Shaping a nanobody against a DUF4760 domain-containing protein

Our target is a DUF4760 domain-containing protein from Bacillota, possibly a single domain of it: MSLKEKIEIGTSVISMLSIFFGMWFGFYQIKSTLLEQRFSNRLELADDLMSKYISLSEYASKAAFYLVADANDQAKNFKEYSGCVKKHMEELEKIKSKIAAYGSAELVSLFFDSYNDIQLKIQTRRIDFASCRNYFHSMPLIASCIKYDLTGEEVNPSIFYNSFMKELKKLEEAKGMEKFHETMIITNNKLVKKYNLSNKFIWKEVKE

Our starting binder is a nanobody, numbered sequentially along its chain: EVQLVESGGGLVQAGGSLRLSCVASGITLSEYGVAWYRQPPGNERDWVATIVFDSTKYADSVKGRFTVSRDNAKNTLYLQMNSLEPEDTATYYCWDVLSEIWGQGTLVTVSS

This is the structural model for those sequences.
């Protein structure tokens, strides 16, 4: 093989390597940009969904408080209750579709089992405050599942209950409704087992 | 068409009784809350009574005299008014929490 032939082969090899490197670098840049876009979209979704679920939970807590409050101003209590129910239902419809589209199998099952239980009780005329109590019992755990699905963070349901259901917690303290809180803990822990959720979602009450 | 239709109003002597009815059509009366309101002549609409699920509540001015009830099979809300006083004179309305629809009202006049 002549020196000229060796140089021509070397030049062709270098040219081919340069083309492959350029293609590899181009794919790397596209992949990096797509990953950044997906991460940003997930952060925006997490913030929106978590914010809406907190708002829904606050309206539910306020509705429960105004419903069972013994305050002498029953007209005001019913007006406030009615406003909270309407806002809760509006947020529920927004959240329902997002959970169906983006939730894990566990979150979807937990949320829609609770939702469908209420719908069945409405349809069969068996809905009462006790039925709504069961709906409230699942809300802190659902918040933990949303947080986990969207961020990977394992937050105990007690933190959501204590932080965002203040009106319901206040009513329990004022009305001596200790059984509601105890039943919520029991129900939470049964649901953690039922849906094979993280053991960090087990709600432990400090009795001592 | 969605409607709430009140009936059973009329003229009654003090100490008498009336039963008001509110029939819903086009919607089912909400389990989340249905209520009676009243508007005395020249005054604002006042809350009278509610049913939310299986719980009833009453304004202090009517407690012990008025009874709210519902018949789900007839999609009807009732207000039994006993021991009527002249200050109970008003147009009575029913209202549903979710639909936020008012009926046309039924006039109750209580004479001395």
């Amino acid at each position: 093989m002549s020196l000229k032939e060796k140089i021509e082969i070397g030049t062709s090899v270098i040219s081919m390597l340069s083309i492959f490197f350029g293609m590899w670098f181009g794919f790397y840049q596209i992949k990096s940009t797509l990953l950044e876009q997906r991460f940003s979209n997930r952060l925006e979704l997490a913030d929106d969904l978590m914010s809406k679920y907190i708002s829904l939970s606050e309206y539910a807590s306020k509705a429960a408080f105004y419903l069972v409050a013994d305050a002498n101003d029953q007209a005001k209590n019913f007006k406030e209750y009615s406003g909270c129910v309407k806002k809760h239902m509006e947020e529920l419809e927004k959240i329902k579709s997002k959970i169906a589209a983006y939730g894990s199998a566990e979150l979807v099952s937990l949320f829609f089992d609770s939702y469908n239980d209420i719908q069945l009780k409405i349809q069969t005329r068996r809905i009462d405050f006790a039925s709504c109590r069961n709906y409230f019992h699942s809300m802190p755990l659902i918040a933990s599942c949303i947080k986990y699905d969207l961020t990977g963070e394992e937050v105990n349901p007690s933190i959501f209950y204590n932080s965002f259901m203040k009106e319901l917690k206040k009513l329990e303290e004022a009305k001596g409704m200790e059984k509601f809180h105890e039943t919520m803990i029991i129900t939470n822990n049964k649901l953690v087992k039922k849906y094979n959720l993280s053991n960090k979602f087990i709600w432990k009450e400090v009795k001592e | 068409e969605v409607q709430l239709v009140e009936s059973g109003g009329g003229l009654v002597q003090a100490g008498g009784s009336l039963r008001l009815s509110c029939v819903a059509s086009g919607i089912t009366l909400s389990e989340y809350g249905v209520a009676w309101y009243r508007q005395p002549p020249g005054n604002e609409r006042d809350w009278v009574a509610t049913i939310v699920f299986d719980s009833t509540k009453y304004a202090d001015s009517v407690k012990g005299r008025f009874t709210v009830s519902r018949d789900n099979a007839k999609n009807t809300l009732y207000l039994q008014m006993n021991s009527l006083e002249p200050e109970d004179t008003a147009t009575y309305y029913c209202w549903d929490v979710l639909s936020e629809i008012w009926g046309q009202g039924t006039l109750v006049t209580v004479s001395s």

The site is mostly helical. The target offers L67 and V68, a stretch running through F78, Y81, V85 and K86, and a region where I122, F129 and C132 flank a loop carrying R125, I127 and D128. All three binder CDRs reach this surface, with some help from the framework. Every structure and binding effect here is computed, and however plausible, none has been measured.

We begin with F53->V + K57->S, which is predicted to weaken binding greatly. In CDR2, F53 rests against the target's I127, D128 and C132, while K57 hydrogen bonds to the target backbone at L67 and A69. The candidate has no reliable docked structure. Either shortened side chain could be responsible, and we keep the starting design.

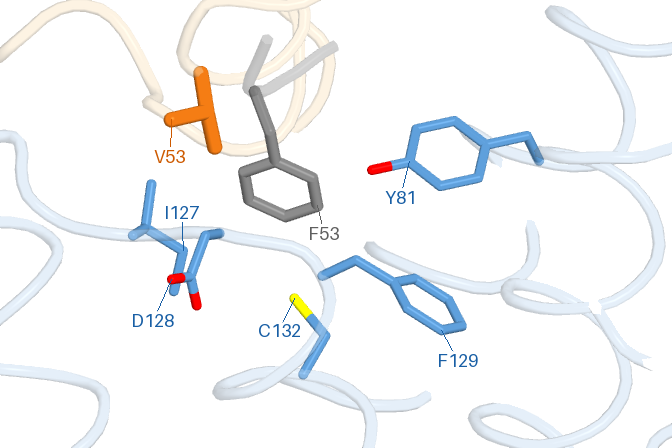
F53->V near the target's I127, D128 and C132, with the old side chain gray, the new one orange and target residues blue. Throughout, dashed lines are the polar contacts of just the one model drawn; the text counts only contacts that most of the models share.

For V97->F, the predicted outcome is a large loss. V97, in CDR3, sits against the target's F78, S82 and V85. With phenylalanine there, the binder cannot be placed with confidence. The ring may be hard to accommodate in this design, though we have no new contacts to check that against.

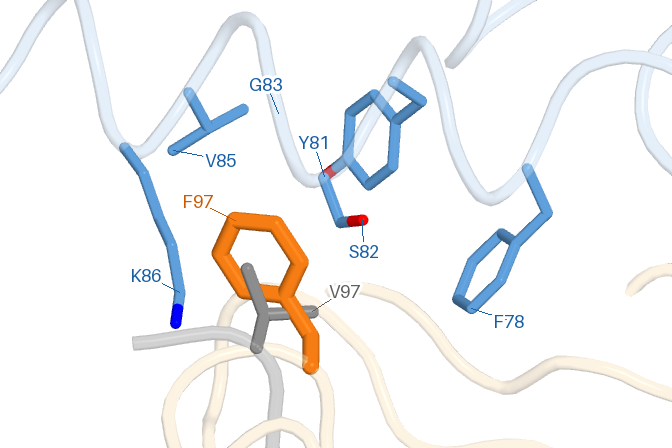
V97->F beside the target's F78, S82 and V85.

E31->R + Y32->R leaves the modelled hold on the target far looser. In CDR1, E31 touches the target's I127, and Y32 lies against V85, M89 and I122, with a backbone hydrogen bond to Y81. No dependable pose emerges. Positive charges plausibly suit this greasy patch poorly, especially with the target's R125 nearby.

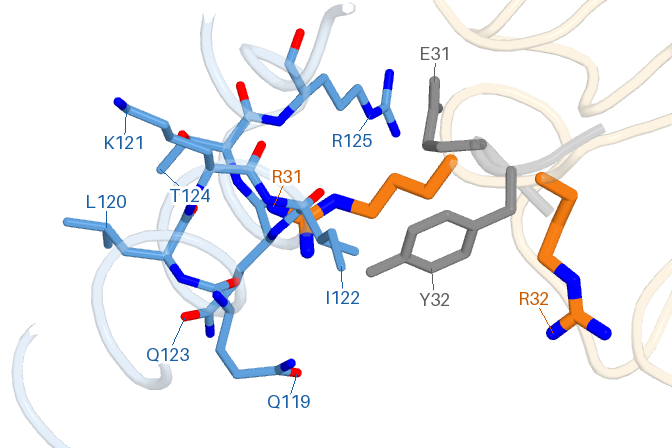
E31->R + Y32->R laid onto the earlier pose, near the target's I122, Q123 and R125.

The computed call for F53->L + L98->P is a large loss. The binder gives up its ring against the target's I127, D128 and C132, while L98, which only grazes V85 and M89, becomes a proline that could distort CDR3. The pose is again uncertain, and we cannot separate the two effects.

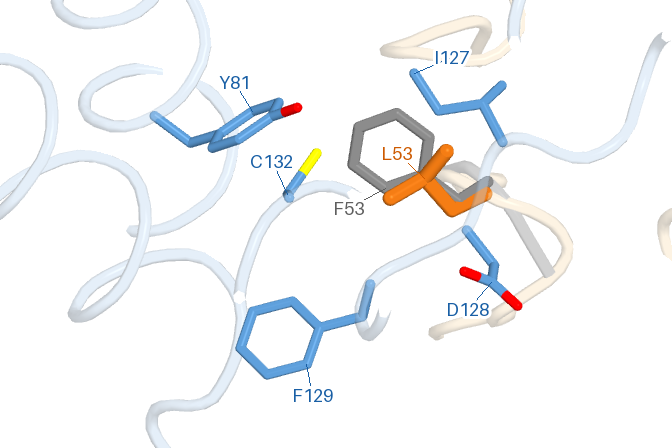
F53->L laid onto the earlier pose, near the target's I127, D128 and C132.

E31->G + Y32->L likely makes a better binder, by prediction. Glycine only brushes the target's I127, but L32 now reaches it, keeping I122 and the backbone bond to Y81 while giving up V85 and M89. The binder's T28 also meets the target's R125, and its V52 meets F78. Perhaps a compact, uncharged pair seats CDR1 more comfortably. Both mutations enter the running best.

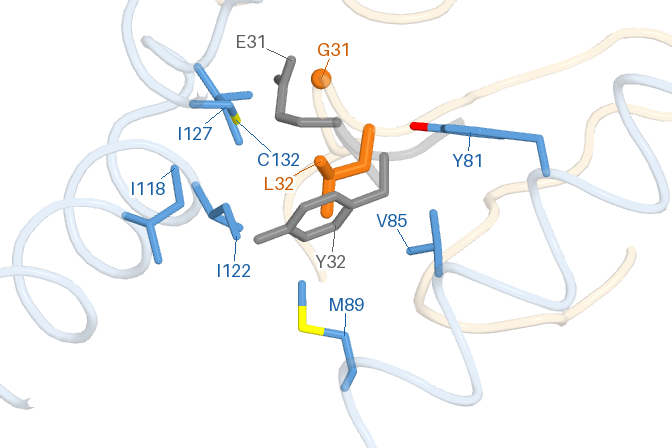
E31->G + Y32->L among the target's Y81, V85, I122 and I127.

V97->Q + E100->R sharply weakens predicted binding. In CDR3, glutamine brings a polar group to the target's F78 and V85, and arginine replaces the glutamate that forms a salt bridge with the target's K86. Turning attraction into repulsion is a reasonable suspect, but with no trustworthy pose, either mutation may be at fault.

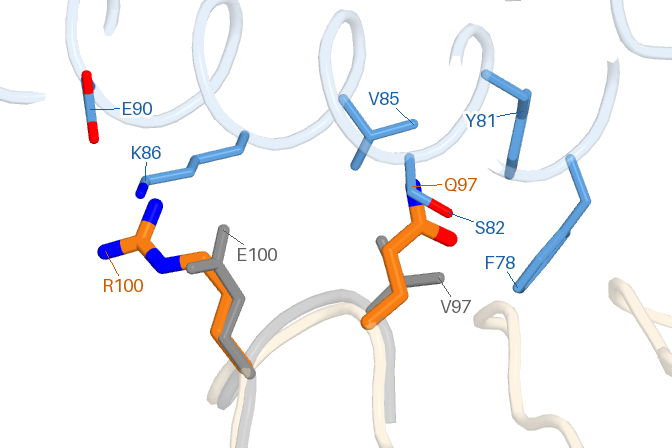
V97->Q + E100->R laid onto the earlier pose, near the target's F78, V85 and K86.

The predicted outcome of S30->N is essentially no change. This CDR1 serine has no lasting contact with the target, and asparagine just skims I122 and I127. The position seems peripheral, and S30 stays.

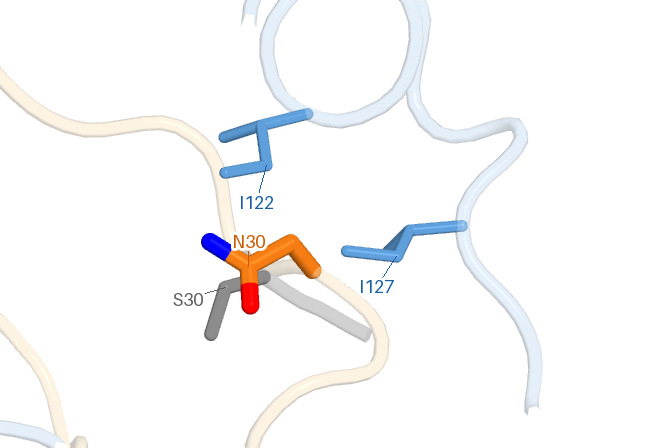
S30->N beside the target's I122 and I127.

S55->F + V97->F leaves the modelled hold tighter than in the running best. S55, in CDR2, makes no regular contact, whereas F55 lies against the target's L67, V68 and F129, a natural setting for an aromatic ring. F97 trades the target's F78 for K86, keeping S82 and V85. The binder's W47 gains F78, and K57 settles against L67 and N77, while A35 and V52 leave F78 and the binder's N72 leaves R125.

Recall that V97->F alone fared badly in the starting design. Here it has both a partner and a different CDR1, so we cannot say whether it helps or is merely tolerated. We carry both mutations forward.

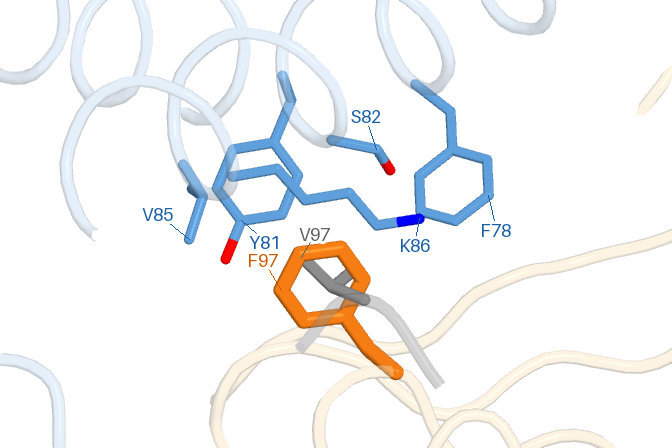
V97->F against the target's S82, V85 and K86.

For W95->L, the computed call is a large loss. This CDR3 tryptophan by now only grazes the target's F78, and leucine loses even that. The binder's K57 slips off L67, Q74 and N77, though it gains a bond to the backbone of A69. So light a contact hardly explains the result; tryptophan may be supporting the binder's own shape.

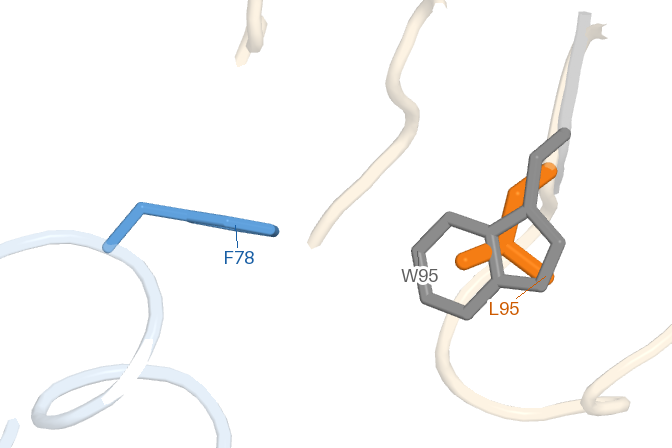
W95->L beside the target's F78.

F53->A + F55->I is predicted to make a far poorer binder. F53 by now spans the target's L67, I127, D128, F129 and C132, and alanine retains only I127 and D128. I55 keeps L67 but loses V68 and F129. The binder's D54 also comes close to the like-charged D128 of the target. Removing both rings seems to uncover a hydrophobic patch, and small gains elsewhere do not compensate.

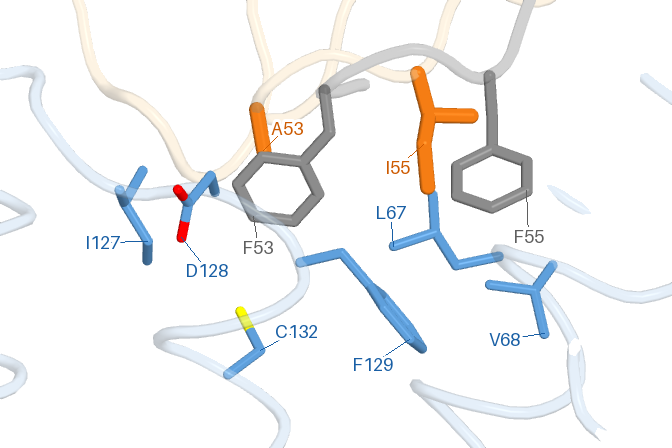
F53->A + F55->I near the target's L67, V68, I127 and F129.

F55->D greatly weakens modelled binding. Where the ring covers the target's L67, V68 and F129, aspartate scarcely reaches L67, and the binder's K57 comes away from L67 and N77. This single mutation suggests that the patch prefers a large nonpolar partner to a short, charged one.

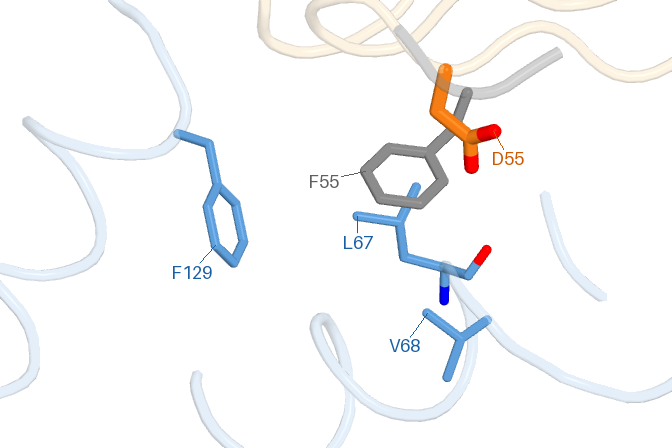
F55->D beside the target's L67, V68 and F129.

The predicted outcome of T50->M + F53->I is a large loss. In CDR2, methionine meets the target's F78 just as threonine does. Isoleucine keeps D128 and C132 but loses L67, I127 and F129. The visible damage centers on position 53, hinting that hydrophobicity without a ring's reach is insufficient, though M50 may contribute.

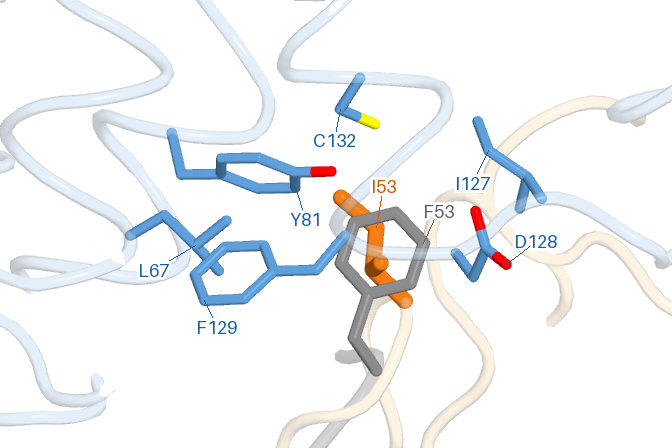
F53->I near the target's L67, I127, D128 and C132.

K57->N leaves the computed hold looser. The binder's lysine lies along the target's L67, Q74 and N77 and hydrogen bonds to the backbone of Y66 and L67. Asparagine keeps only Q74. It is probably too short to reach those backbone carbonyls, so K57 stays.

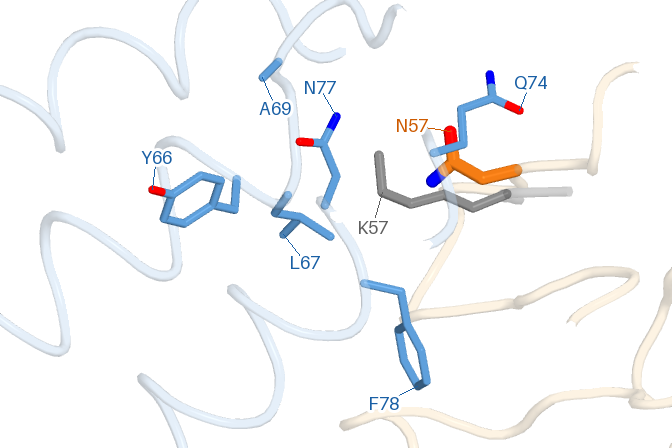
K57->N near the target's Y66, L67, Q74 and N77.

The predicted call for L32->S + F97->Y is a large loss. Serine removes the hydrophobic side chain next to the target's I127, and tyrosine adds a hydroxyl to the ring against S82, V85 and K86. Both add polarity at the interface, but the candidate docks too uncertainly to tell us which matters.

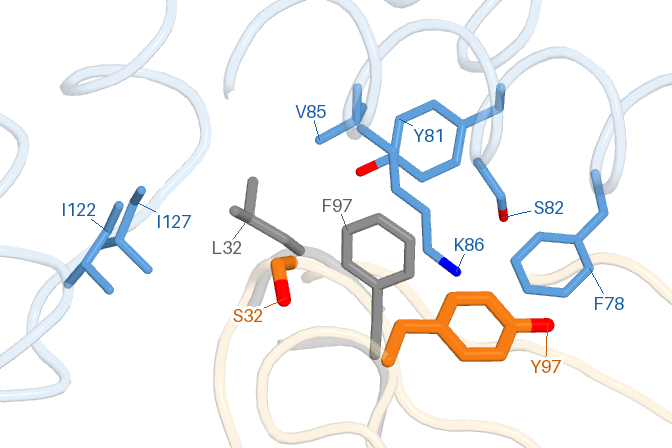
L32->S + F97->Y laid onto the earlier pose, near the target's Y81, V85, K86 and I127.

I27->D + F53->L is expected to make a poorer binder. In CDR1, aspartate only skims the target's R125, as isoleucine does, with no salt bridge appearing. L53 keeps the target's I127, D128 and C132 but loses L67 and F129, and the binder's W47 and K57 shed contacts too. Leucine seems an incomplete stand-in for the ring, although D27 may share the cost.

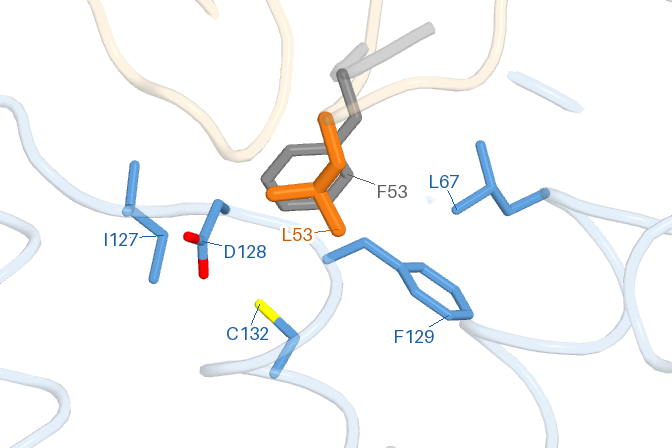
F53->L near the target's L67, I127, F129 and C132.

G31->M strengthens predicted binding. Glycine hardly reaches the target's I127, while methionine rests against it, taking over a contact that the binder's L32 now gives up. A flexible, nonpolar side chain plausibly suits this isoleucine. This mutation comes alone, so it earns the credit, and M31 joins the running best.

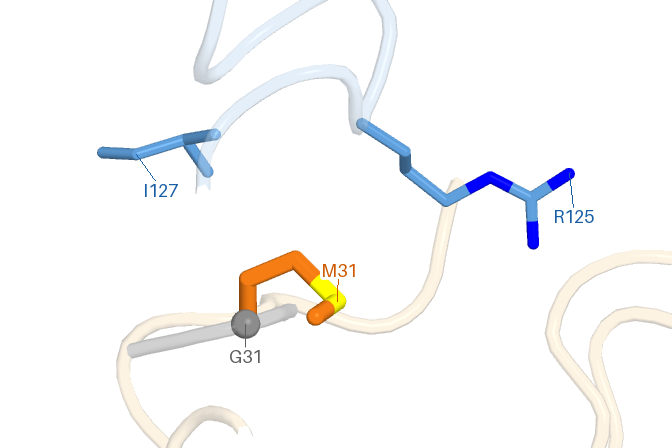
G31->M beside the target's R125 and I127.

For T50->Y + F53->S, the modelled outcome is a large loss. Tyrosine, like threonine, contacts the target's F78. S53 hydrogen bonds to the backbone of the target's I127 and still touches D128, but leaves L67 and C132. The binder's D54 approaches the like-charged D128, and K57 loses its bonds to the target backbone. The new hydrogen bond appears to be a poor trade, though the bulk of Y50 could also matter.

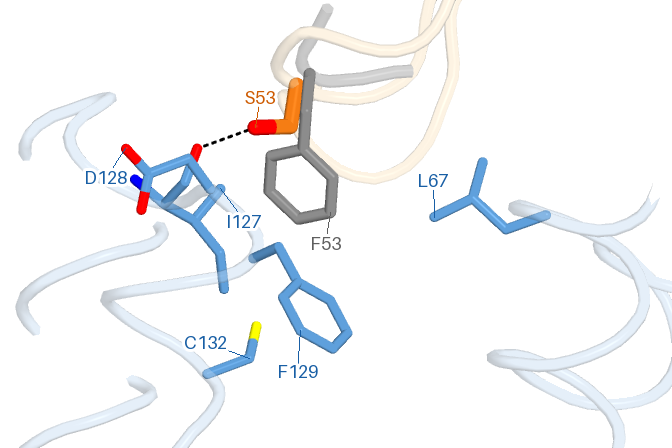
F53->S near the target's L67, I127, D128 and C132.

The best design overall carries E31->M + Y32->L + S55->F + V97->F. It is predicted to bind far better than the start, with a confidently modelled interface.

Here is its sequence: EVQLVESGGGLVQAGGSLRLSCVASGITLSMLGVAWYRQPPGNERDWVATIVFDFTKYADSVKGRFTVSRDNAKNTLYLQMNSLEPEDTATYYCWDFLSEIWGQGTLVTVSS

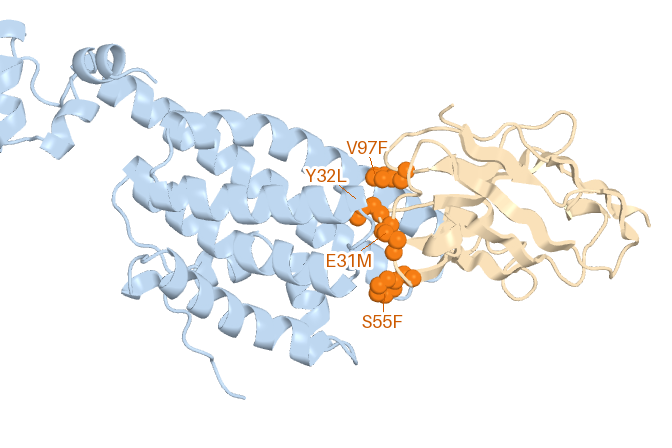
The whole final complex, with the target pale blue, the binder pale orange and the side chains that differ from the start as orange spheres.

So what does this target want? The predictions favor broad nonpolar coverage, held in place by a few polar links. In CDR2, that means phenylalanines at 53 and 55 over the target's L67, V68, I127, F129 and C132, and a long lysine at 57 reaching the backbone of Y66 and L67. Every candidate that replaces F53 does worse, though each carries a second mutation. In CDR1, they favor methionine at 31 against the target's I127 and leucine at 32 against I122. In CDR3, they favor keeping W95 by the target's F78 and an acidic E100 opposite K86, with phenylalanine at 97 working in the right company.

The predictions argue against smaller side chains at binder positions 53, 57 and 95, and against an acid at 55. More tentatively, since these come from paired mutations, they discourage arginines at 31, 32 and 100, added polarity at 32 and 97, extra bulk at 50 and proline at 98.